Engineer: The target is an acylphosphatase from Hyphomicrobiales: MSDRSVHVVISGVVQGVGYRAWLSQLADAYELGGWVRNRLTGEVEAVLSGPSEVVAEVLRECHKGPRGARVSSVHVQESRHPVTSPFEVLDTN

The starting binder is a nanobody: QVQLVESGGGLVQAGGSLRLSCAASGFTFEPIVVAWYRQAPGKEREWVAAILVKIGRTKYADSVKGRFTISRDNAKNTVYLQMNSLKPEDTAVYYCYVFDVDYYWGQGTQVTVSA

Co-folded model of the target and the binder:
Amino acid sequence: MSDRSVHVVISGVVQGVGYRAWLSQLADAYELGGWVRNRLTGEVEAVLSGPSEVVAEVLRECHKGPRGARVSSVHVQESRHPVTSPFEVLDTN
Amino acid sequence: QVQLVESGGGLVQAGGSLRLSCAASGFTFEPIVVAWYRQAPGKEREWVAAILVKIGRTKYADSVKGRFTISRDNAKNTVYLQMNSLKPEDTAVYYCYVFDVDYYWGQGTQVTVSA
Repeated sequence: MSDRSVHVVISGVVQGVGYRAWLSQLADAYELGGWVRNRLTGEVEAVLSGPSEVVAEVLRECHKGPRGARVSSVHVQESRHPVTSPFEVLDTN
Repeated sequence: QVQLVESGGGLVQAGGSLRLSCAASGFTFEPIVVAWYRQAPGKEREWVAAILVKIGRTKYADSVKGRFTISRDNAKNTVYLQMNSLKPEDTAVYYCYVFDVDYYWGQGTQVTVSA
């Protein structure tokens, strides 16, 4: 089964609600590679790398987010640069 | 509130088997992921096995592949970990983990494998 790597920008009320920790826990459980960070402009930005069906399901869950999040959009761009495990939480940028 | 209750831990000789259970209770419960983690003394908690419920897939850490089997009984809201061919290196506190809009951990059950 082919792997997939995506760059993701999540907009809405998504900072200060535990989104990065939530996504990190999900990615760890699914053994996805990648990272997540807050953007200074208010979005959550991530890379998700792993089996295509797993990446697809995690993207579906990103539309919901953790308790307290209000996701308005999830922008996805395919990437050719997979990031191997473990999943990291990066500094705000 | 979701509550997780683990059972089945104990002391076993190397080569033996144990079956861990994790019963989930709460008013509504539709998980995304159910999993087992473990933590040996002085080490970081590590993932062991998971069910990706929405896609019906199981995954295992390399160190337990072929020896451990994760399963779920939907009717009982219970997750199992069948651990065969146990080794001393499997000694750890085993934690049930459930993830949905929140993440929940059980209190842990001790597994000790003696030589």

Where do they meet?

Analyst: Mainly on the target's helical residues Trp22, Gln25, Leu26, Ala29, Tyr30, Glu53, Glu57 and Glu61, with Glu31 and Arg67 in loops. The site combines a hydrophobic patch with an acidic flank. Numbering is sequential along each chain, not an antibody scheme. All structures and binding outcomes here are computed, not measured.

Engineer: What does p.Lys54Tyr + p.Arg57Lys do in the binder's CDR2?

Analyst: Predicted binding is reduced. Originally, Lys54 and Arg57 form salt bridges with the target's Glu61 and Glu53, respectively. The variant has no reliable pose. Tyrosine cannot replace lysine's charge, but neither change is isolated.

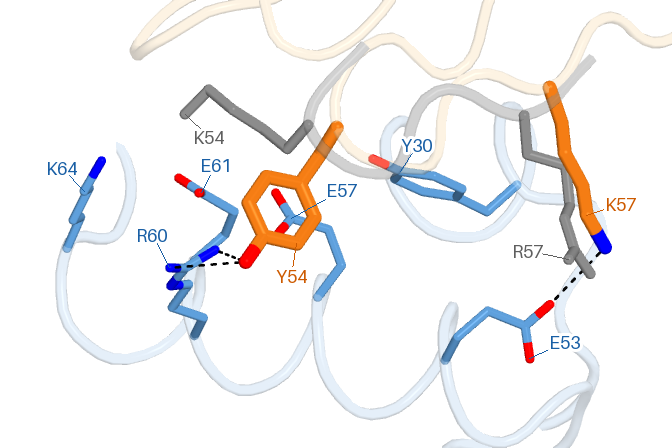
p.Lys54Tyr + p.Arg57Lys near target Glu53, Glu57 and Glu61, with old side chains gray, new ones orange and target residues blue. Only one of the repeated predictions is pictured each time, with dashes for its possible hydrogen bonds; the text follows the consensus of the predictions, so the two can differ.

Engineer: And p.Ile32Arg + p.Lys59Met?

Analyst: This pair is expected to reduce affinity, and its placement is uncertain. The binder's Ile32, in CDR1, normally rests against target Tyr30 and Glu61, while its Lys59 pairs with target Glu31. Crowding by arginine or loss of that charge pair could contribute.

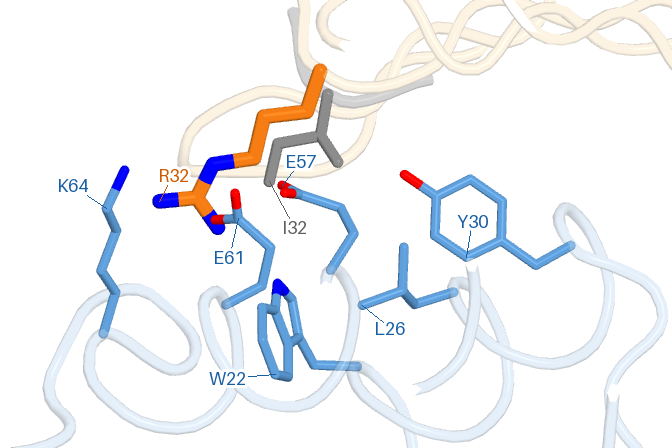
p.Ile32Arg, laid onto the earlier pose, near target Leu26, Tyr30 and Glu61.

Engineer: What about p.Leu52Met + p.Tyr97Asn?

Analyst: Predicted binding falls. In the starting binder, Leu52 lies against target Tyr30, and Tyr97 in CDR3 grazes target Gln25. Without a dependable pose for the variant, contacts cannot explain the loss.

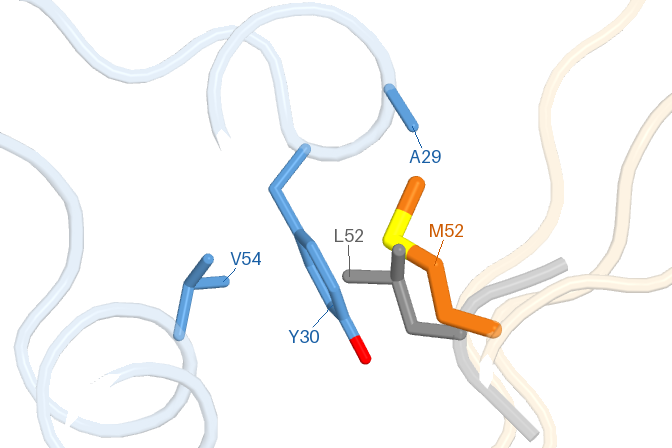
p.Leu52Met near target Ala29, Tyr30 and Val54.

Engineer: How does p.Arg57Ala fare alone?

Analyst: It is expected to enhance affinity greatly, and becomes the best design so far. The salt bridge to target Glu53 disappears, and the binder's Ala57 hydrogen-bonds through its backbone to target Tyr30. Binder Ile32, Trp47 and Ala50 gain contacts with target Leu26, Ala29 and Tyr30, respectively, although the bridge to Glu31 and some Arg67 contacts go. Removing a long side chain may let the binder settle better.

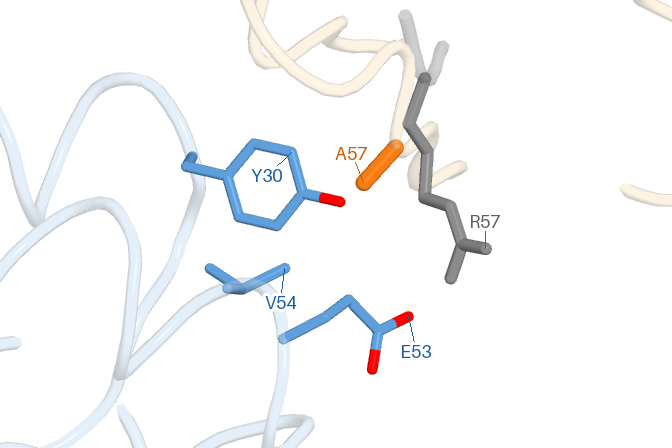
p.Arg57Ala near target Tyr30, Glu53 and Val54.

Engineer: On that background, p.Phe99Leu in CDR3?

Analyst: Predicted binding is sharply reduced. Phenylalanine covers the target's Trp22, Gln25 and Leu26, whereas leucine misses Gln25. Hydrogen bonds also rearrange, with binder Trp47, Thr58 and Lys59 losing theirs to the target's Ala29–Glu31 stretch, which suggests a shifted fit.

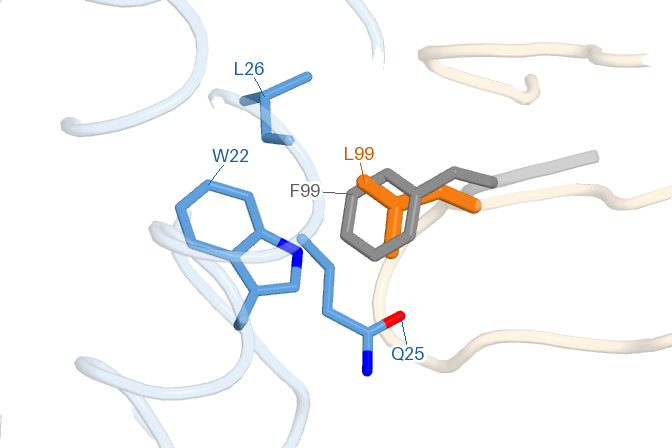
p.Phe99Leu near target Trp22, Gln25 and Leu26.

Engineer: And p.Phe99Val?

Analyst: Predicted binding is improved, so this change is kept too. Valine holds target Gln25 and Leu26 but leaves Trp22, which binder Ile32 now reaches. Binder Val33 gains target Leu26 and Tyr30, while Ala57 loses its hydrogen bond. Given leucine's result, valine's compact, beta-branched shape probably matters more than simply being smaller than phenylalanine.

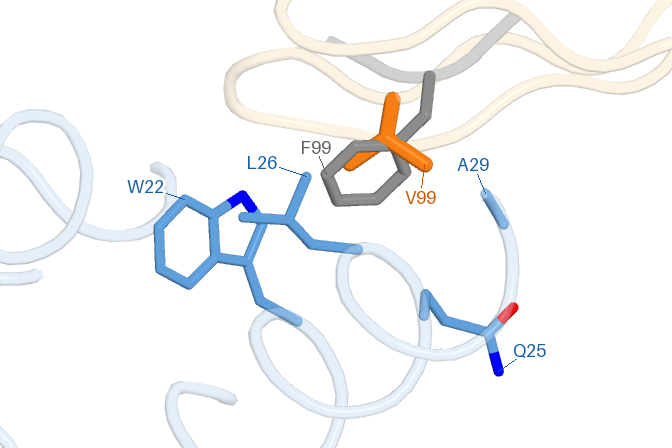
p.Phe99Val near target Trp22, Gln25 and Leu26.

Engineer: What comes of p.Ile55Leu + p.Thr58Pro?

Analyst: A large drop in predicted binding. The binder's Leu55 keeps isoleucine's contacts with target Glu53 and Glu57 and adds Val54. Pro58, however, loses threonine's backbone hydrogen bond to target Tyr30. Proline lacks an amide hydrogen and constrains the backbone, a plausible cause, though either change could be responsible.

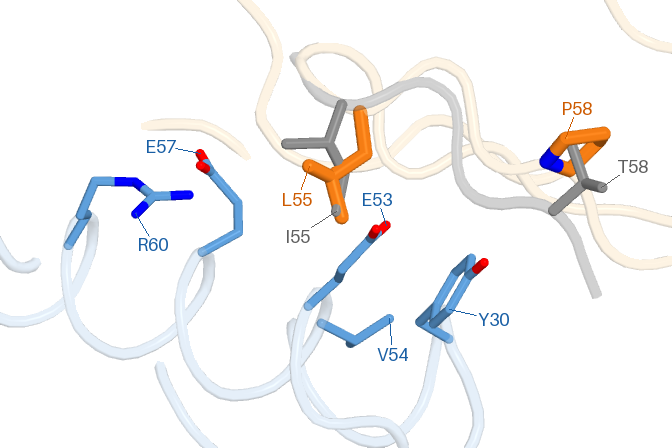
p.Ile55Leu + p.Thr58Pro near target Tyr30, Glu53, Val54 and Glu57.

Engineer: How about p.Ile32Asn + p.Lys59Asn?

Analyst: Together they are expected to reduce affinity considerably. The binder's Asn32 keeps target Glu61 but loses Trp22 and Leu26, hydrophobic surfaces better suited to isoleucine. At binder position 59, the hydrogen bond moves from the target's Glu31 backbone to that of Tyr30. The two effects cannot be separated.

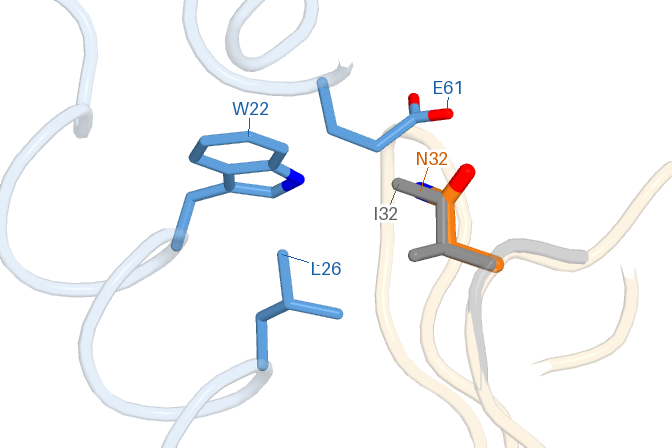
p.Ile32Asn near target Trp22, Leu26 and Glu61.

Engineer: What does p.Val101Glu do?

Analyst: Predicted binding is essentially unchanged, so it is not adopted here. Glutamate preserves valine's packing and backbone hydrogen bond with target Arg67 and adds a salt bridge. That attraction may only repay the cost of stripping water from the charges.

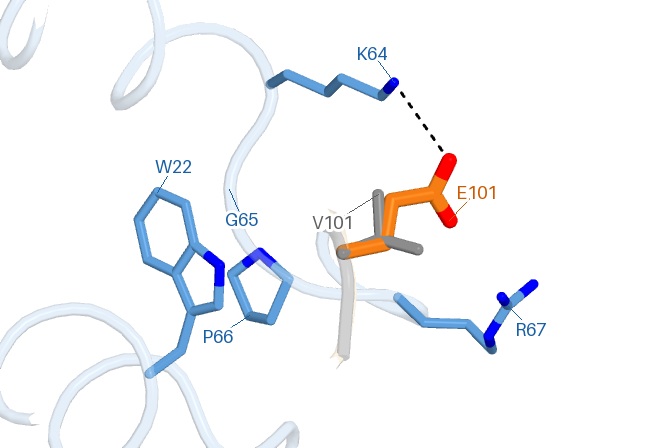
p.Val101Glu near target Pro66 and Arg67.

Engineer: And p.Leu52Val + p.Val99Met?

Analyst: Predicted binding is much reduced, with no trustworthy pose. In the best design so far, Leu52 meets target Tyr30, Val54 and Glu57, and Val99 meets Gln25 and Leu26. Shortening one side chain and lengthening the other may spoil either fit.

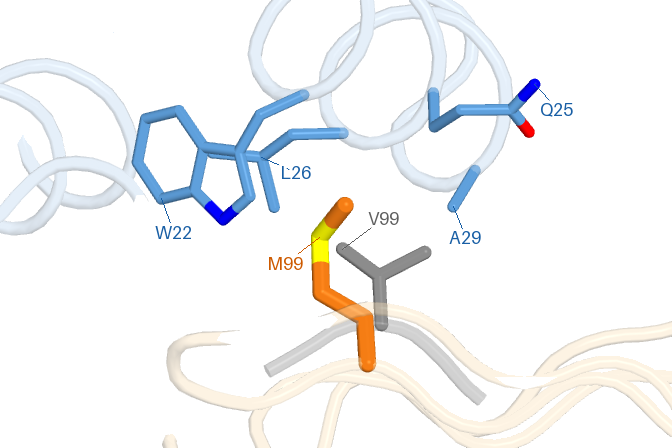
p.Val99Met near target Trp22, Gln25 and Leu26.

Engineer: What happens with p.Thr58Gln + p.Tyr97Met?

Analyst: Expected affinity stays about level, and the pair is left behind. The binder loses Thr58's hydrogen bond to target Tyr30 and Tyr97's to Gln25, and methionine only brushes Gln25 and Ala29. New contacts may compensate, including a hydrogen bond from binder Tyr37 to target Asp28. Neither lost bond appears indispensable.

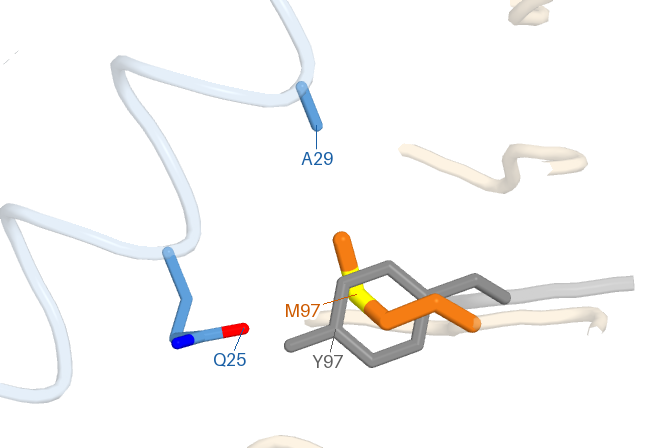
p.Tyr97Met near target Gln25 and Ala29.

Engineer: And p.Ala57Ser?

Analyst: Predicted binding holds steady, so alanine stays. It only skims target Tyr30 and Val54, while serine restores the backbone hydrogen bond to Tyr30. This suggests that smallness matters more here than that bond.

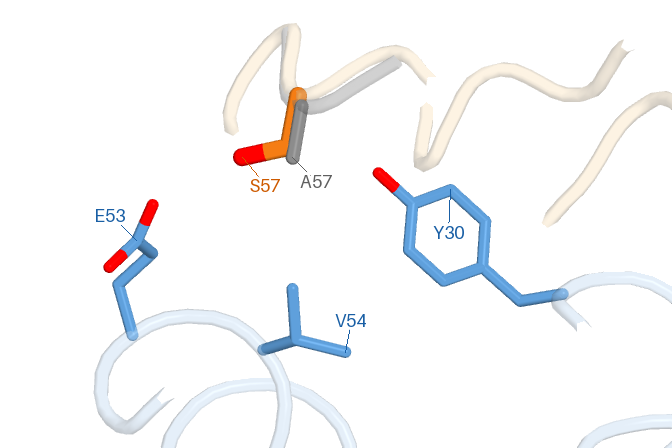
p.Ala57Ser near target Tyr30 and Val54.

Engineer: What about p.Ile55Asp?

Analyst: It is expected to reduce affinity markedly. Isoleucine lies against the target's Glu53 and Glu57, whereas aspartate gives up that packing and puts a negative charge beside Glu57. Repulsion probably unsettles the loop, since the neighbouring binder Lys54 also loses its bridge to target Glu61.

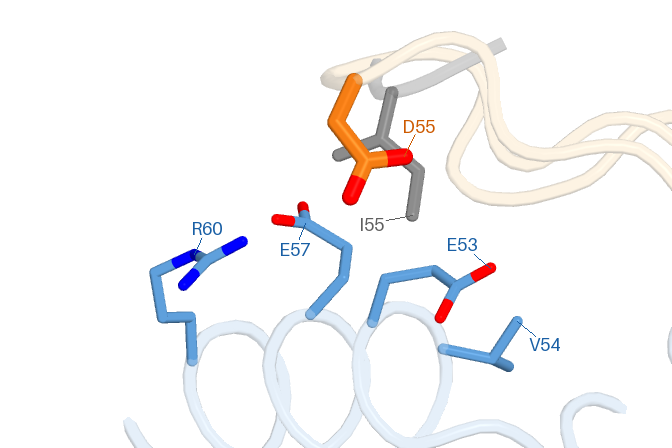
p.Ile55Asp near target Glu53, Val54 and Glu57.

Engineer: How does p.Tyr97Ala compare?

Analyst: Predicted binding is far weaker. Tyrosine hydrogen-bonds to target Gln25 and covers Ala29, but alanine makes no lasting contact, and binder Val33 loses target Tyr30. Since the variant containing Met97 holds level, bulk may matter more than the hydroxyl.

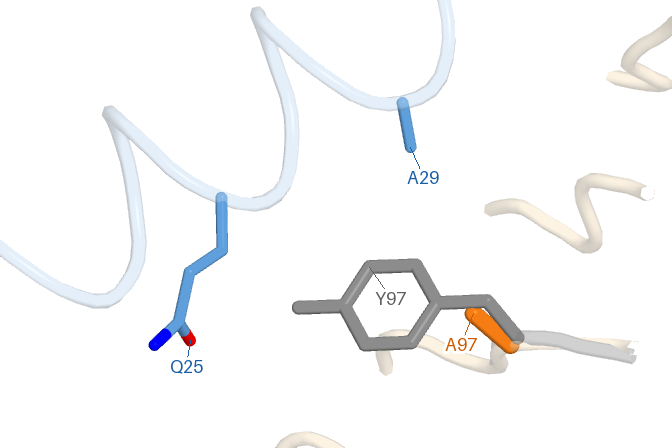
p.Tyr97Ala near target Gln25 and Ala29.

Engineer: And p.Ile32Ala + p.Tyr97Ile?

Analyst: The pair lowers predicted binding substantially. The binder's Ala32 keeps target Glu61 but falls short of Trp22 and Leu26. Its Ile97 scarcely reaches target Gln25 and loses Ala29. Both changes leave the hydrophobic patch less covered, so either may contribute.

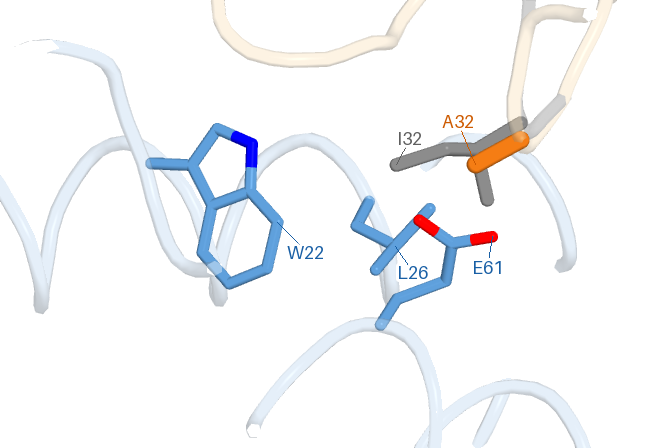
p.Ile32Ala near target Trp22, Leu26 and Glu61.

Engineer: What about p.Leu52Ile + p.Val101Glu?

Analyst: This combination is expected to enhance affinity, and both changes are carried forward. The binder's Ile52 meets target Tyr30, Val54 and Glu57, just as leucine does. Its Glu101 adds the bridge to target Arg67, and Tyr97 gains packing against target Gln25. Because p.Val101Glu alone is neutral, the gain probably reflects isoleucine's shape or the two changes acting together.

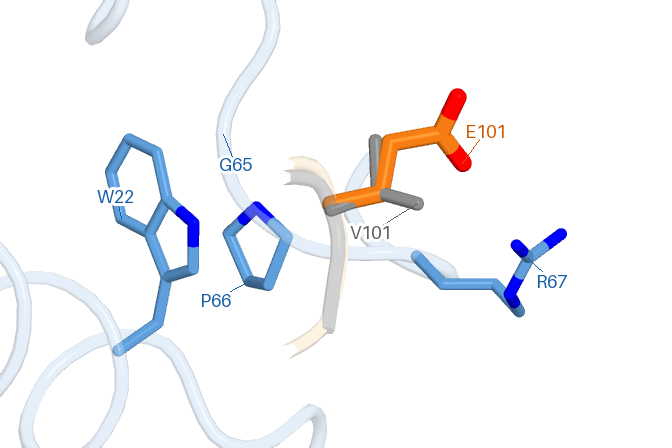
p.Val101Glu near target Trp22, Pro66 and Arg67.

Engineer: And p.Thr58Asn on that design?

Analyst: Predicted binding is greatly reduced, and no convincing pose emerges. Binder Thr58 makes a backbone hydrogen bond to target Tyr30, but the earlier variant containing Gln58 holds level without it. The contacts leave this result unexplained.

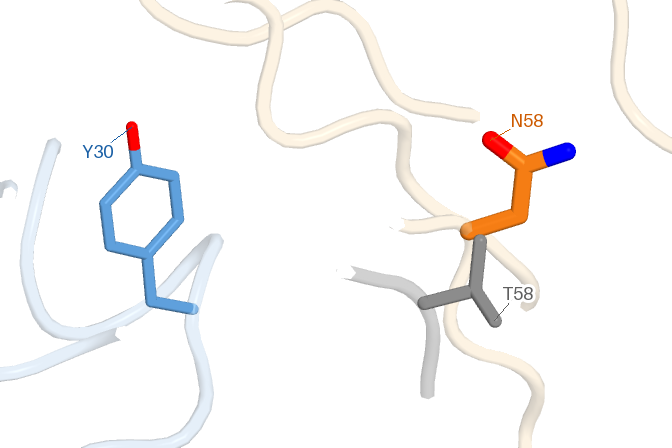
p.Thr58Asn near target Tyr30.

Engineer: Which design is best overall?

Analyst: The one carrying p.Leu52Ile + p.Arg57Ala + p.Phe99Val + p.Val101Glu, with a confidently modelled interface and far better predicted binding than the start: QVQLVESGGGLVQAGGSLRLSCAASGFTFEPIVVAWYRQAPGKEREWVAAIIVKIGATKYADSVKGRFTISRDNAKNTVYLQMNSLKPEDTAVYYCYVVDEDYYWGQGTQVTVSA

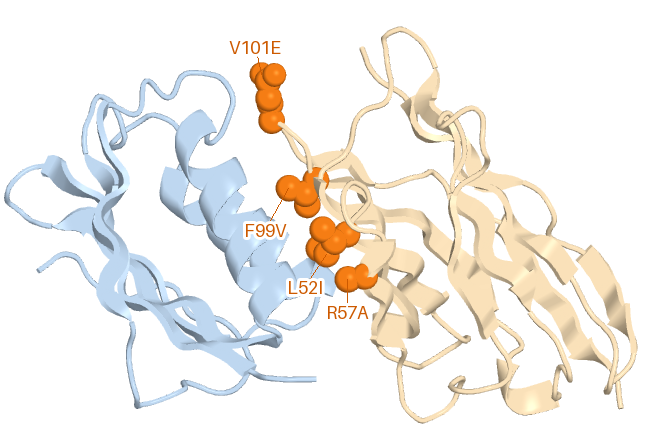
The whole final complex, with the target pale blue, the binder pale orange and side chains differing from the start as orange spheres.

Engineer: So what does this target want from a binder?

Analyst: The predictions favor close hydrophobic packing around the target's Leu26, Ala29 and Tyr30, supplied by binder Ile32, Val33, Ile52 and a compact Val99, with a bulky residue such as Tyr97 beside target Gln25. They prefer a small side chain at binder position 57, even at the cost of a salt bridge.

At the edges, the favored design sets binder Ile55 against the target's acidic flank, Lys54 against target Glu61, and Glu101 and Asp102 against target Arg67, although adding the Glu101 bridge alone brings no predicted gain. Threonine is the safest choice at binder position 58.

In the binder, the predictions argue against aspartate at 55, alanine at 97, leucine at 99 and asparagine at 58. Replacing Ile32 also looks risky, though that evidence comes only from paired changes.